A surface built largely from loops poses a mixed chemical problem: nonpolar side chains lie among charged groups and exposed backbone, and a binder must accommodate them together. The site considered here belongs to phospholipase A2-like isoform X1 from Batoidea (rays and skates), and its partner is a four-helix minibinder of 65 residues. All structures and effects on binding described here are computed, not measured.

The target sequence, possibly one domain of the protein, is: MDSSLFWLLVALSVPTTPGHANLQSSWQLGALLKCGTGRIFAYIGYGCYCGLGGRGWPRDNTDWCCFNHDCCYRKAEAVGCRPKSNTYHWYCSTASKTPRCKARNTRCQKKNCDCDVELTNCLKRQKYQMRYVLWPNFRCGNTVPCCEAPVEKNRCLL

The starting binder sequence is: MSFFFAVLQLMSPEDRRFVLDFFLGGKENAARAKRAFDIISRATGGKYRDELEELFRLYQERLKQ

Predicted starting complex, target first:
Amino acid sequence: MDSSLFWLLVALSVPTTPGHANLQSSWQLGALLKCGTGRIFAYIGYGCYCGLGGRGWPRDNTDWCCFNHDCCYRKAEAVGCRPKSNTYHWYCSTASKTPRCKARNTRCQKKNCDCDVELTNCLKRQKYQMRYVLWPNFRCGNTVPCCEAPVEKNRCLL
Amino acid sequence: MSFFFAVLQLMSPEDRRFVLDFFLGGKENAARAKRAFDIISRATGGKYRDELEELFRLYQERLKQ
């Protein structure tokens, strides 16, 4: 029994009605990415950490943005927040093309929003390298960097 | 990541299996990528067609290297 069966079982257990997966409002991160970079799907499967989670060593500075975003989410989760399902208040500054978190957010909403804004701004500053588009996981190796949160010392991301 | 799982909800079980196999199975193939992206485009009502077509073209370019 392989890992493909596990993910299939997870996918089959998820409701299939549009009401449960409001795609227009559910992809909050995609909206921030469009605001800041003009790109939506360019970062799905990029390198080792952008999109579908991660393994191995980040390939370039863009990939490092995604790795650090994963670390940011883990920090929020460690304090009881649920950043993967949280909806926060934000707007796109059209003058600077920069997403901004609004003041009216709970503590967990703010942490989640800050993670997503930081990712977006990080990606905006980096070169997009076509060589890492849909990069295969086996080319990432087994060495994983640790997040900057040293409290886990010997613990690495995921 | 929650977006990807939300889109998977909109697929038939067979389409979900194919898309997951493409992204997680590691086998690189332009025809498989095209099929996976077409499935995602249909599941999202065509909303991201242009973006997915651009990603496919970038992938084809990488495979030529």

Each trial is compared with the parent sequence, the best design up to that point. Target residues are always labelled as such; all others belong to the binder.

In trial 1, F3→W + R62→I is predicted to diminish binding greatly. In the parent sequence, F3 of helix 1 rests against target L23, W27 and F41, while R62 of helix 4 hydrogen-bonds to the backbone of target V133 and L134. Isoleucine cannot supply those side-chain bonds, but the variant has no reliable placement, so the cause remains uncertain.

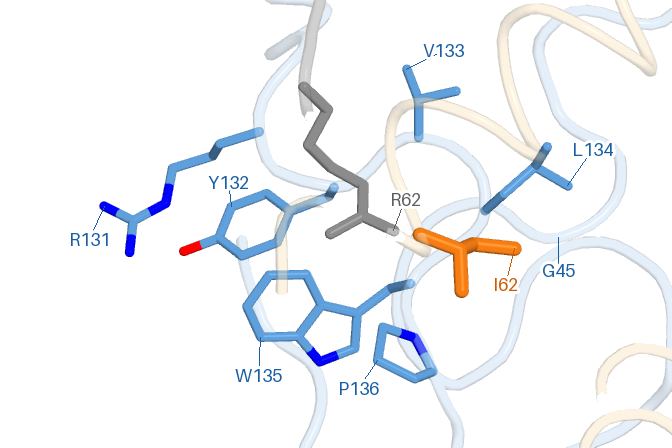
R62→I, overlaid on the parent pose near target R131, V133 and L134, with the old side chain gray, the new one orange and target residues blue. Throughout, dashed lines are the polar contacts of just the one model drawn; only those that persist from model to model count as bonds in the text.

Trial 2 introduces L24→F + L58→I, and the modelled interface deteriorates sharply. L24 of helix 2 originally touches target W7, and L58 of helix 4 meets target Y128, M130 and V133. Both replacements keep nonpolar character while changing shape. Without a dependable model of the complex, neither can be singled out.

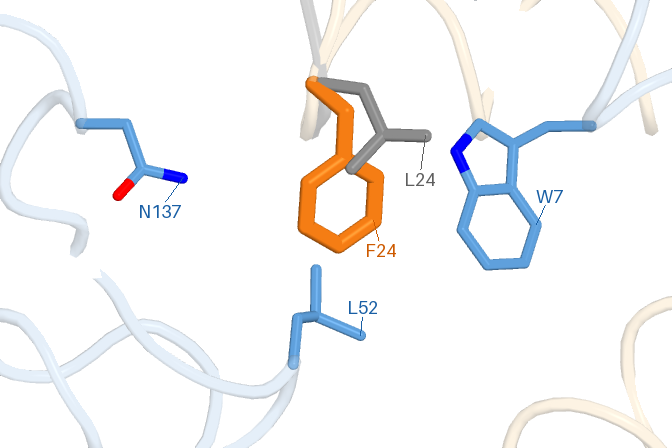
L24→F, overlaid on the parent pose beside target W7, L52 and N137.

With F4→Y + R42→E + L55→E in trial 3, the modelled interaction gets much stronger. F4 of helix 1 contacts only target L52, whereas tyrosine also reaches target F41, Y43, I44 and G51 and hydrogen-bonds to the backbone of target I40 and I44. On helix 4, the scarcely engaged L55 becomes a glutamate that forms a salt bridge with target R39, hydrogen-bonds to target Y128 and lies against target F41 and A42. Position 42 of helix 3 makes no lasting contact in either form. The new polar partnerships probably explain the gain, though their shares cannot be separated. All three replacements are carried forward.

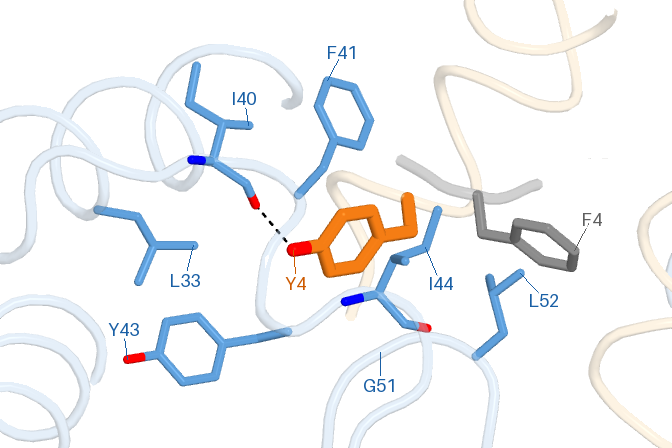
F4→Y among target I40, F41, Y43, I44 and L52.

The predicted effect of G25→S + E28→Y + L52→V, trial 4, is negative. S25 of helix 2 grazes target P136 and F138, loop residue Y28 adds a hydrogen bond to the backbone of target L134, and V52 of helix 4 stays on target F41. Contacts also appear with target N137, but Y4 loses its bond to target I44 and its contact with target L52, which may outweigh the additions.

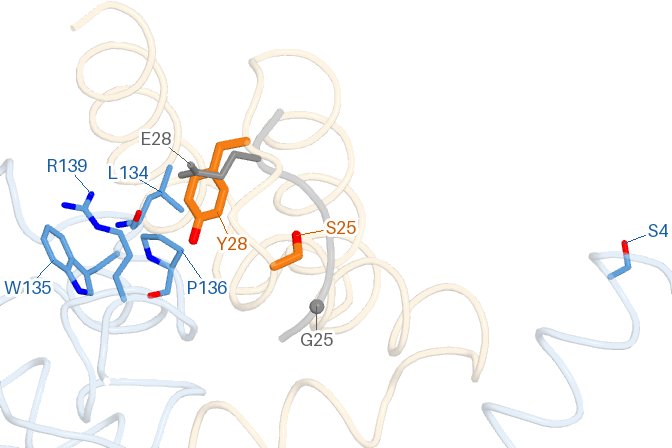
E28→Y and G25→S near target L134, P136 and R139.

Trial 5, Q9→I + E51→L + Y59→I, makes the modelled interaction far weaker. Q9 of helix 1 ordinarily meets target V14. On helix 4, Y59 touches target L134 and E51 hydrogen-bonds to the backbone of target I40 and F41. Losing that carboxylate is a plausible cost, although the variant cannot be positioned with confidence.

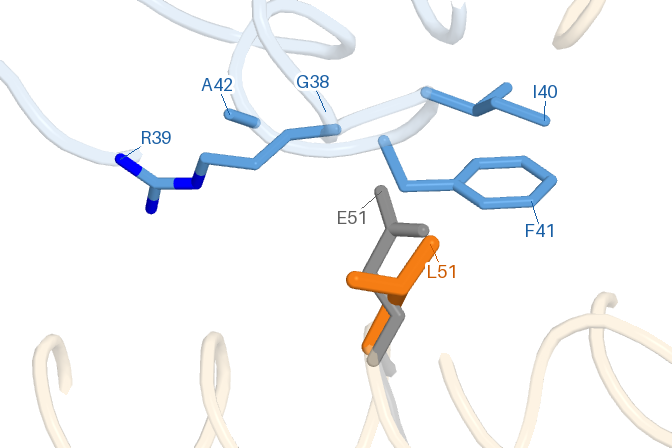
E51→L, overlaid on the parent pose beside target R39, I40 and F41.

For R16→Y + F23→I + R62→D in trial 6, the predicted effect is strongly negative. On the parent's helix 2, R16 touches target A11 and F23 spans target I44, G45, L52 and L134. No trustworthy pose emerges. Isoleucine may cover less of that patch, and aspartate lacks the donors with which R62 engages the target backbone.

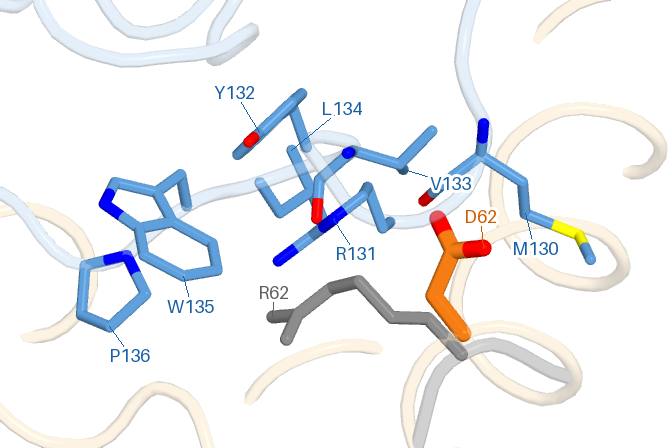
R62→D, overlaid on the parent pose near target R131, V133 and L134.

Trial 7 pairs F5→I + Y59→L, and the modelled interface deteriorates markedly. Position 5 of helix 1 moves from target L52 to target V14, while position 59 stays on target L134. The binder shifts: E51 gains a salt bridge with target K34, but Y4 loses its bond to target I44, F23 leaves target G45 and E28 leaves target P136. This displacement may underlie the decline.

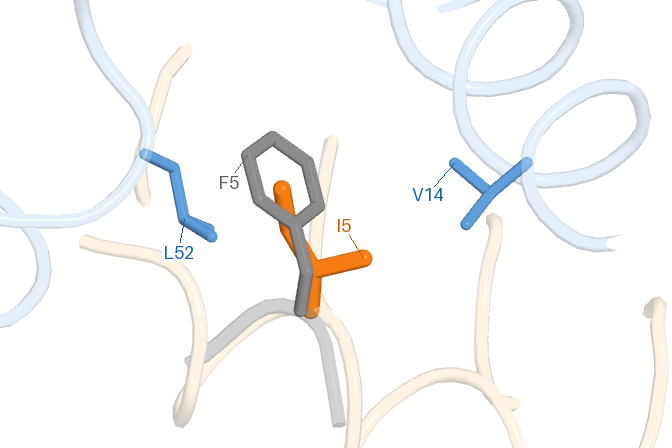
F5→I with target V14 and L52.

F23→I + E51→L, trial 8, is predicted to diminish binding severely. The pair removes the ring lying on target I44 and L52 and the carboxylate bonded to target I40 and F41, and the binder's placement becomes uncertain. The accompanying replacements of trials 5 and 6 are thus not required for such a loss, though these two remain unseparated.

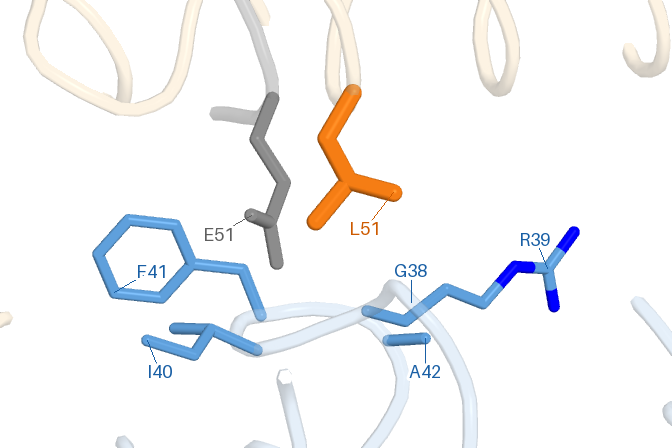
E51→L alongside target R39, I40, F41 and A42.

In trial 9, M1→T + Y48→F leaves the modelled interaction weaker. The terminal loop residue exchanges packing against target C50 and G51 for a backbone-to-backbone hydrogen bond with target G51. Position 48 of helix 4 retains target W27, I40 and F41 without its hydroxyl. These contacts do not clearly explain the result.

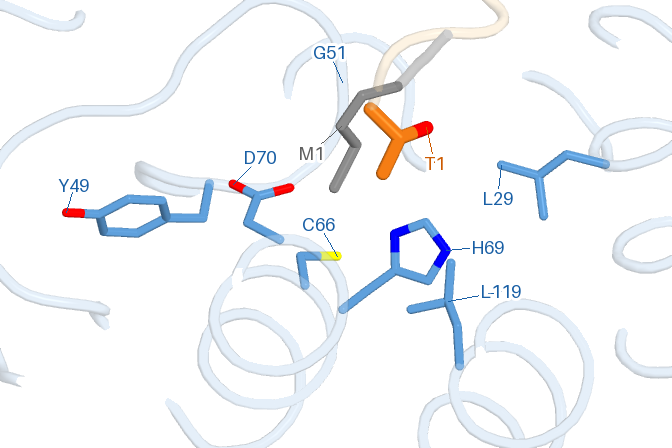
M1→T near target L29, G51, H69 and D70.

Trial 10 combines Q9→W + R16→L + L58→Q, with a strongly negative predicted effect. In the parent sequence, Q9 touches target V14, R16 target A11, and L58 target M130 and V133. Added bulk at position 9 or a polar amide on the nonpolar patch at position 58 could be responsible, but the new geometry is unresolved.

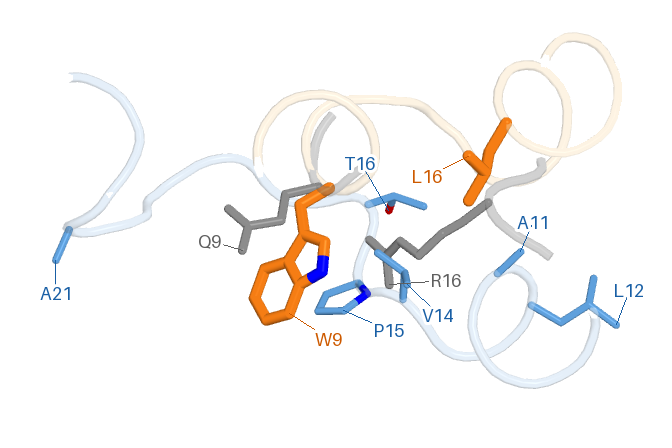
Q9→W and R16→L near target A11, L12 and V14.

After L8→I + Y48→F in trial 11, the modelled interface deteriorates substantially. I8 of helix 1 sits against target L52, which leucine only brushes, and F48 keeps the tyrosine's neighbours. However, E51 loses contact with target R39 and I40, including its backbone bond to the latter, suggesting an indirect cost.

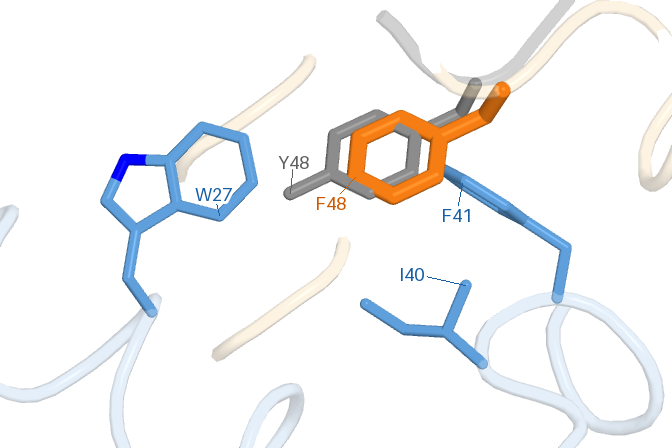
Y48→F beside target W27, I40 and F41.

Trial 12 makes F5→K + R17→E + E55→L, and the modelled interaction gets much weaker. The parent's F5 contacts target L52, and R17 of helix 2 contacts target L8. The variant has no reliable pose. Leucine cannot reproduce the polar links from E55 to target R39 and Y128, and lysine puts charge at a nonpolar contact; either may contribute.

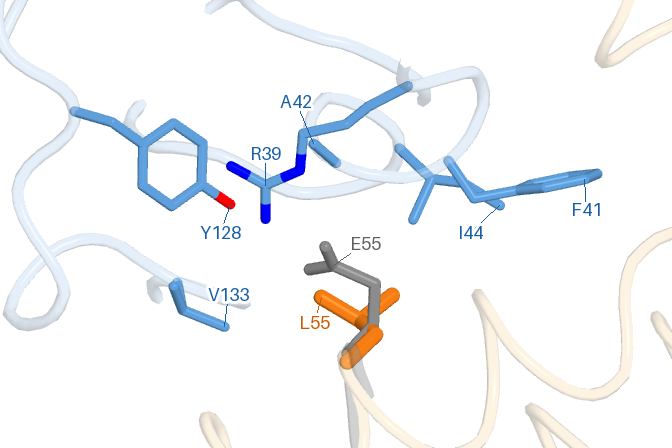
E55→L, overlaid on the parent pose near target R39, A42 and Y128.

The replacements F22→Y + T44→F in trial 13 are predicted to diminish binding considerably. Position 22 of helix 2 remains on target L134, while position 44 of helix 3 adds target L23 and F41 to its contact with target W27. Elsewhere, L24 leaves target L52, F37 leaves target L134, and E51 trades target R39 for a salt bridge with target K34. The added bulk may disturb the wider fit.

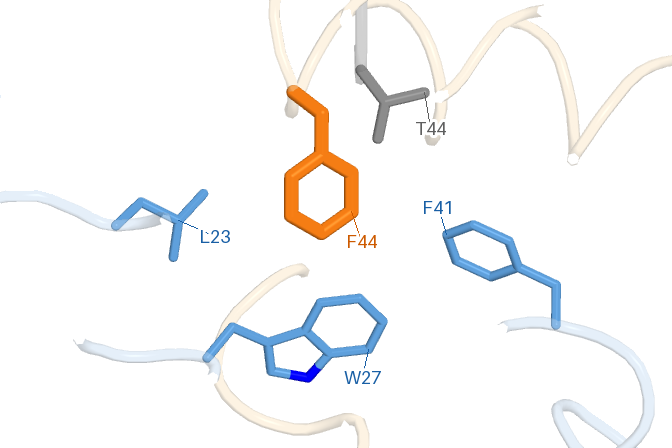
T44→F with target L23, W27 and F41.

Trial 14 introduces L24→F + F37→L, and the modelled interface improves. Where L24 touches only target L52, phenylalanine also reaches target F6, W7, G53 and N137. L37 of helix 3 keeps just a glancing contact with target L134. R62 gains a hydrogen bond to the backbone of target R131, while Y4 loses its bond to target I44. The broader reach of F24 is a likely contributor, which suggests that trial 2 suffers from L58→I or from its different sequence background. Both replacements join the parent sequence.

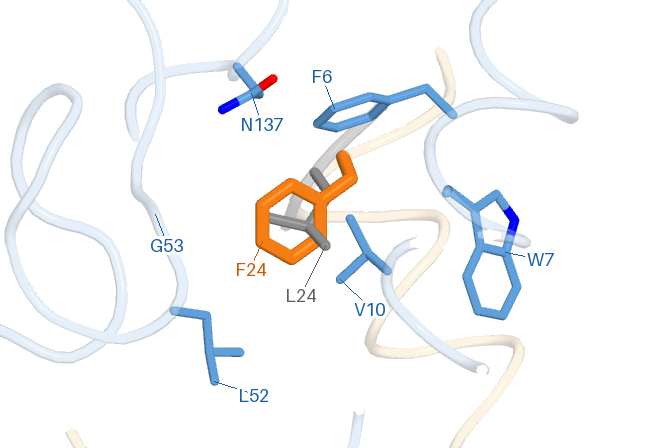
L24→F among target F6, W7, L52, G53 and N137.

For trial 15, M1→L + R62→E, the predicted effect is sharply negative. M1 is marginal to the interface, whereas R62 bonds to the backbone of target R131, V133 and L134. Glutamate would remove the like-charge pairing with nearby target R139 but cannot donate hydrogen bonds to carbonyls. Those bonds probably matter more, although the variant's placement is uncertain.

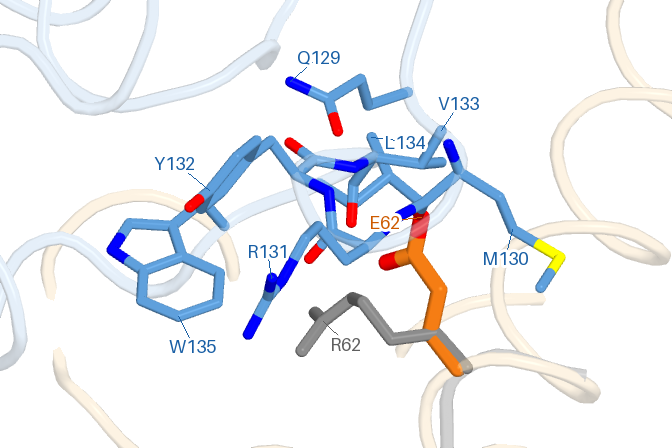
R62→E, overlaid on the parent pose beside target R131, V133 and L134.

With R16→F + D21→L in trial 16, the modelled interaction becomes far weaker. Both positions lie on helix 2, where R16 now has no persistent partner and D21 touches target W7. Two charged side chains become nonpolar and no dependable pose results, which these sparse contacts do not explain.

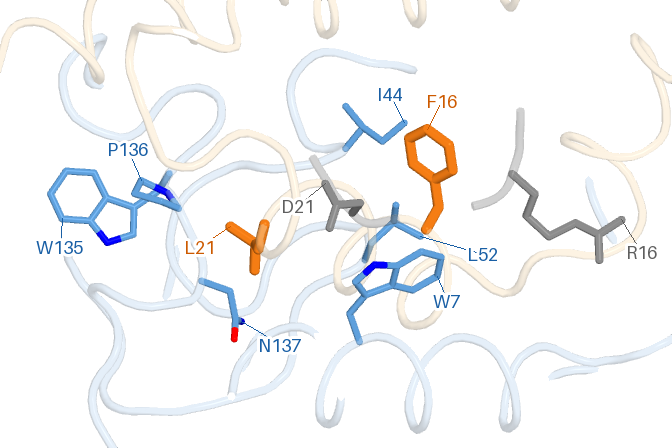
R16→F and D21→L, overlaid on the parent pose with target W7, L52 and N137.

Trial 17, M1→T + K27→F + E55→M, is predicted to diminish binding. Position 1 stays peripheral, and loop position 27 has no stable contact before or after. Methionine spreads across target F41, A42, I44, V133 and L134 but gives up the hydrogen bond to target Y128, suggesting that wider packing does not replace this polar link.

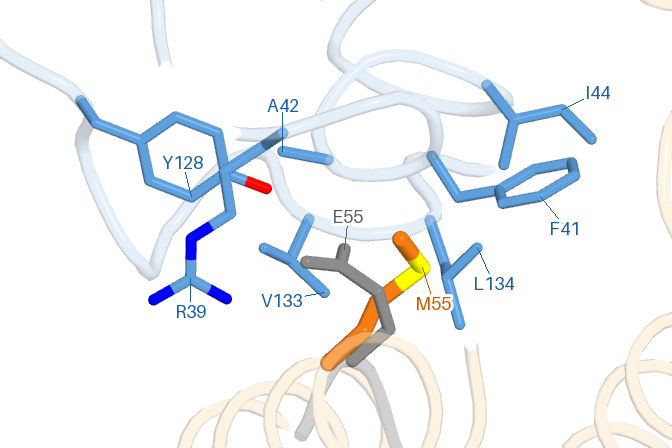
E55→M among target F41, A42, I44, Y128 and V133.

In trial 18, Y4→I + L20→W + E51→M, the modelled interface deteriorates greatly. The parent's Y4 and E51 both hydrogen-bond to the backbone of target I40, and L20 of helix 2 lies against target W7. The variant cannot be placed reliably. Removing both polar groups is a plausible cause, as is crowding by tryptophan.

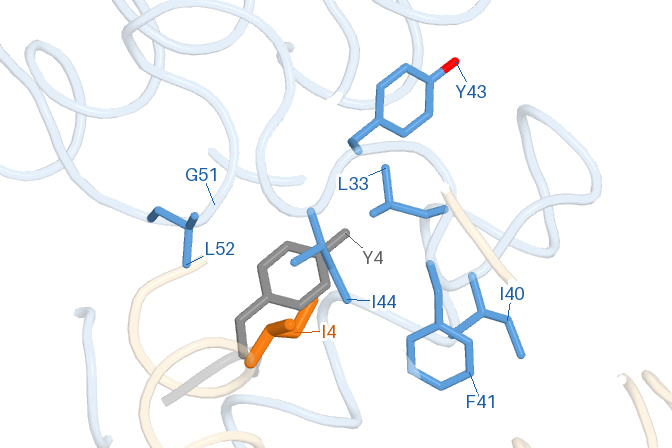
Y4→I near target I40, F41, Y43 and L52.

Trial 19 applies F23→V + E55→K, and the modelled interaction gets much weaker. Valine keeps target L52 but loses target I44, G45 and L134. Lysine hydrogen-bonds to the backbone of target A42 and I44 in place of the bond to target Y128. These bonds, and one gained between the M1 backbone and target D70, apparently fail to offset the losses.

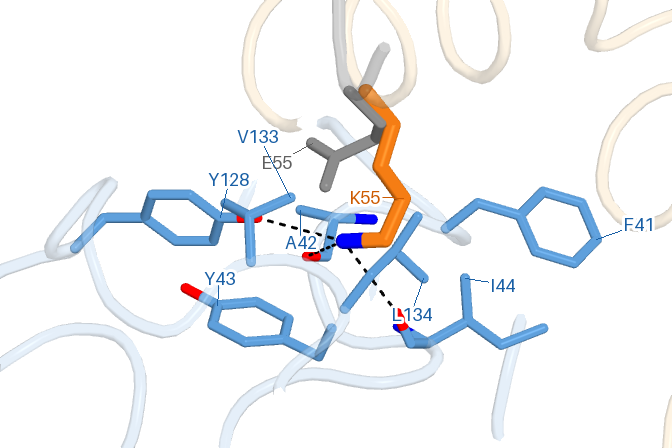
E55→K beside target A42, I44, Y128 and L134.

The best design overall is that of trial 14, which carries F4→Y + L24→F + F37→L + R42→E + L55→E. Its interface is predicted with confidence and ranks far above that of the starting design.

Its sequence is: MSFYFAVLQLMSPEDRRFVLDFFFGGKENAARAKRALDIISEATGGKYRDELEEEFRLYQERLKQ

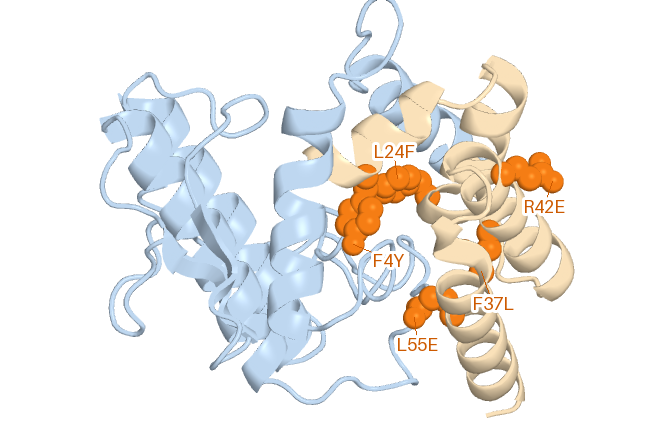
The whole final complex, with the target pale blue, the binder pale orange and the side chains that differ from the start as orange spheres.

Because every trial changes several residues, the preferences of individual positions are inferences. The predictions favor aromatic side chains over the nonpolar loop surface: tyrosine at position 4, which both packs and bonds to the backbone of target I40; phenylalanine at 23, spanning target I44, L52 and L134; and phenylalanine at 24, reaching target F6 and W7. F3 and Y48 cover target W27, and L58 covers target M130 and V133. Around this packing, the predictions favor glutamate at 51 for the backbone of target I40 and F41, glutamate at 55 for target Y128, and arginine at 62 for the backbone of target R131, V133 and L134. They disfavor smaller branched residues at 4 or 23, nonpolar residues at 51, 55 or 62, charge reversal at 55 or 62, and extra contacts gained at the expense of these hydrogen bonds.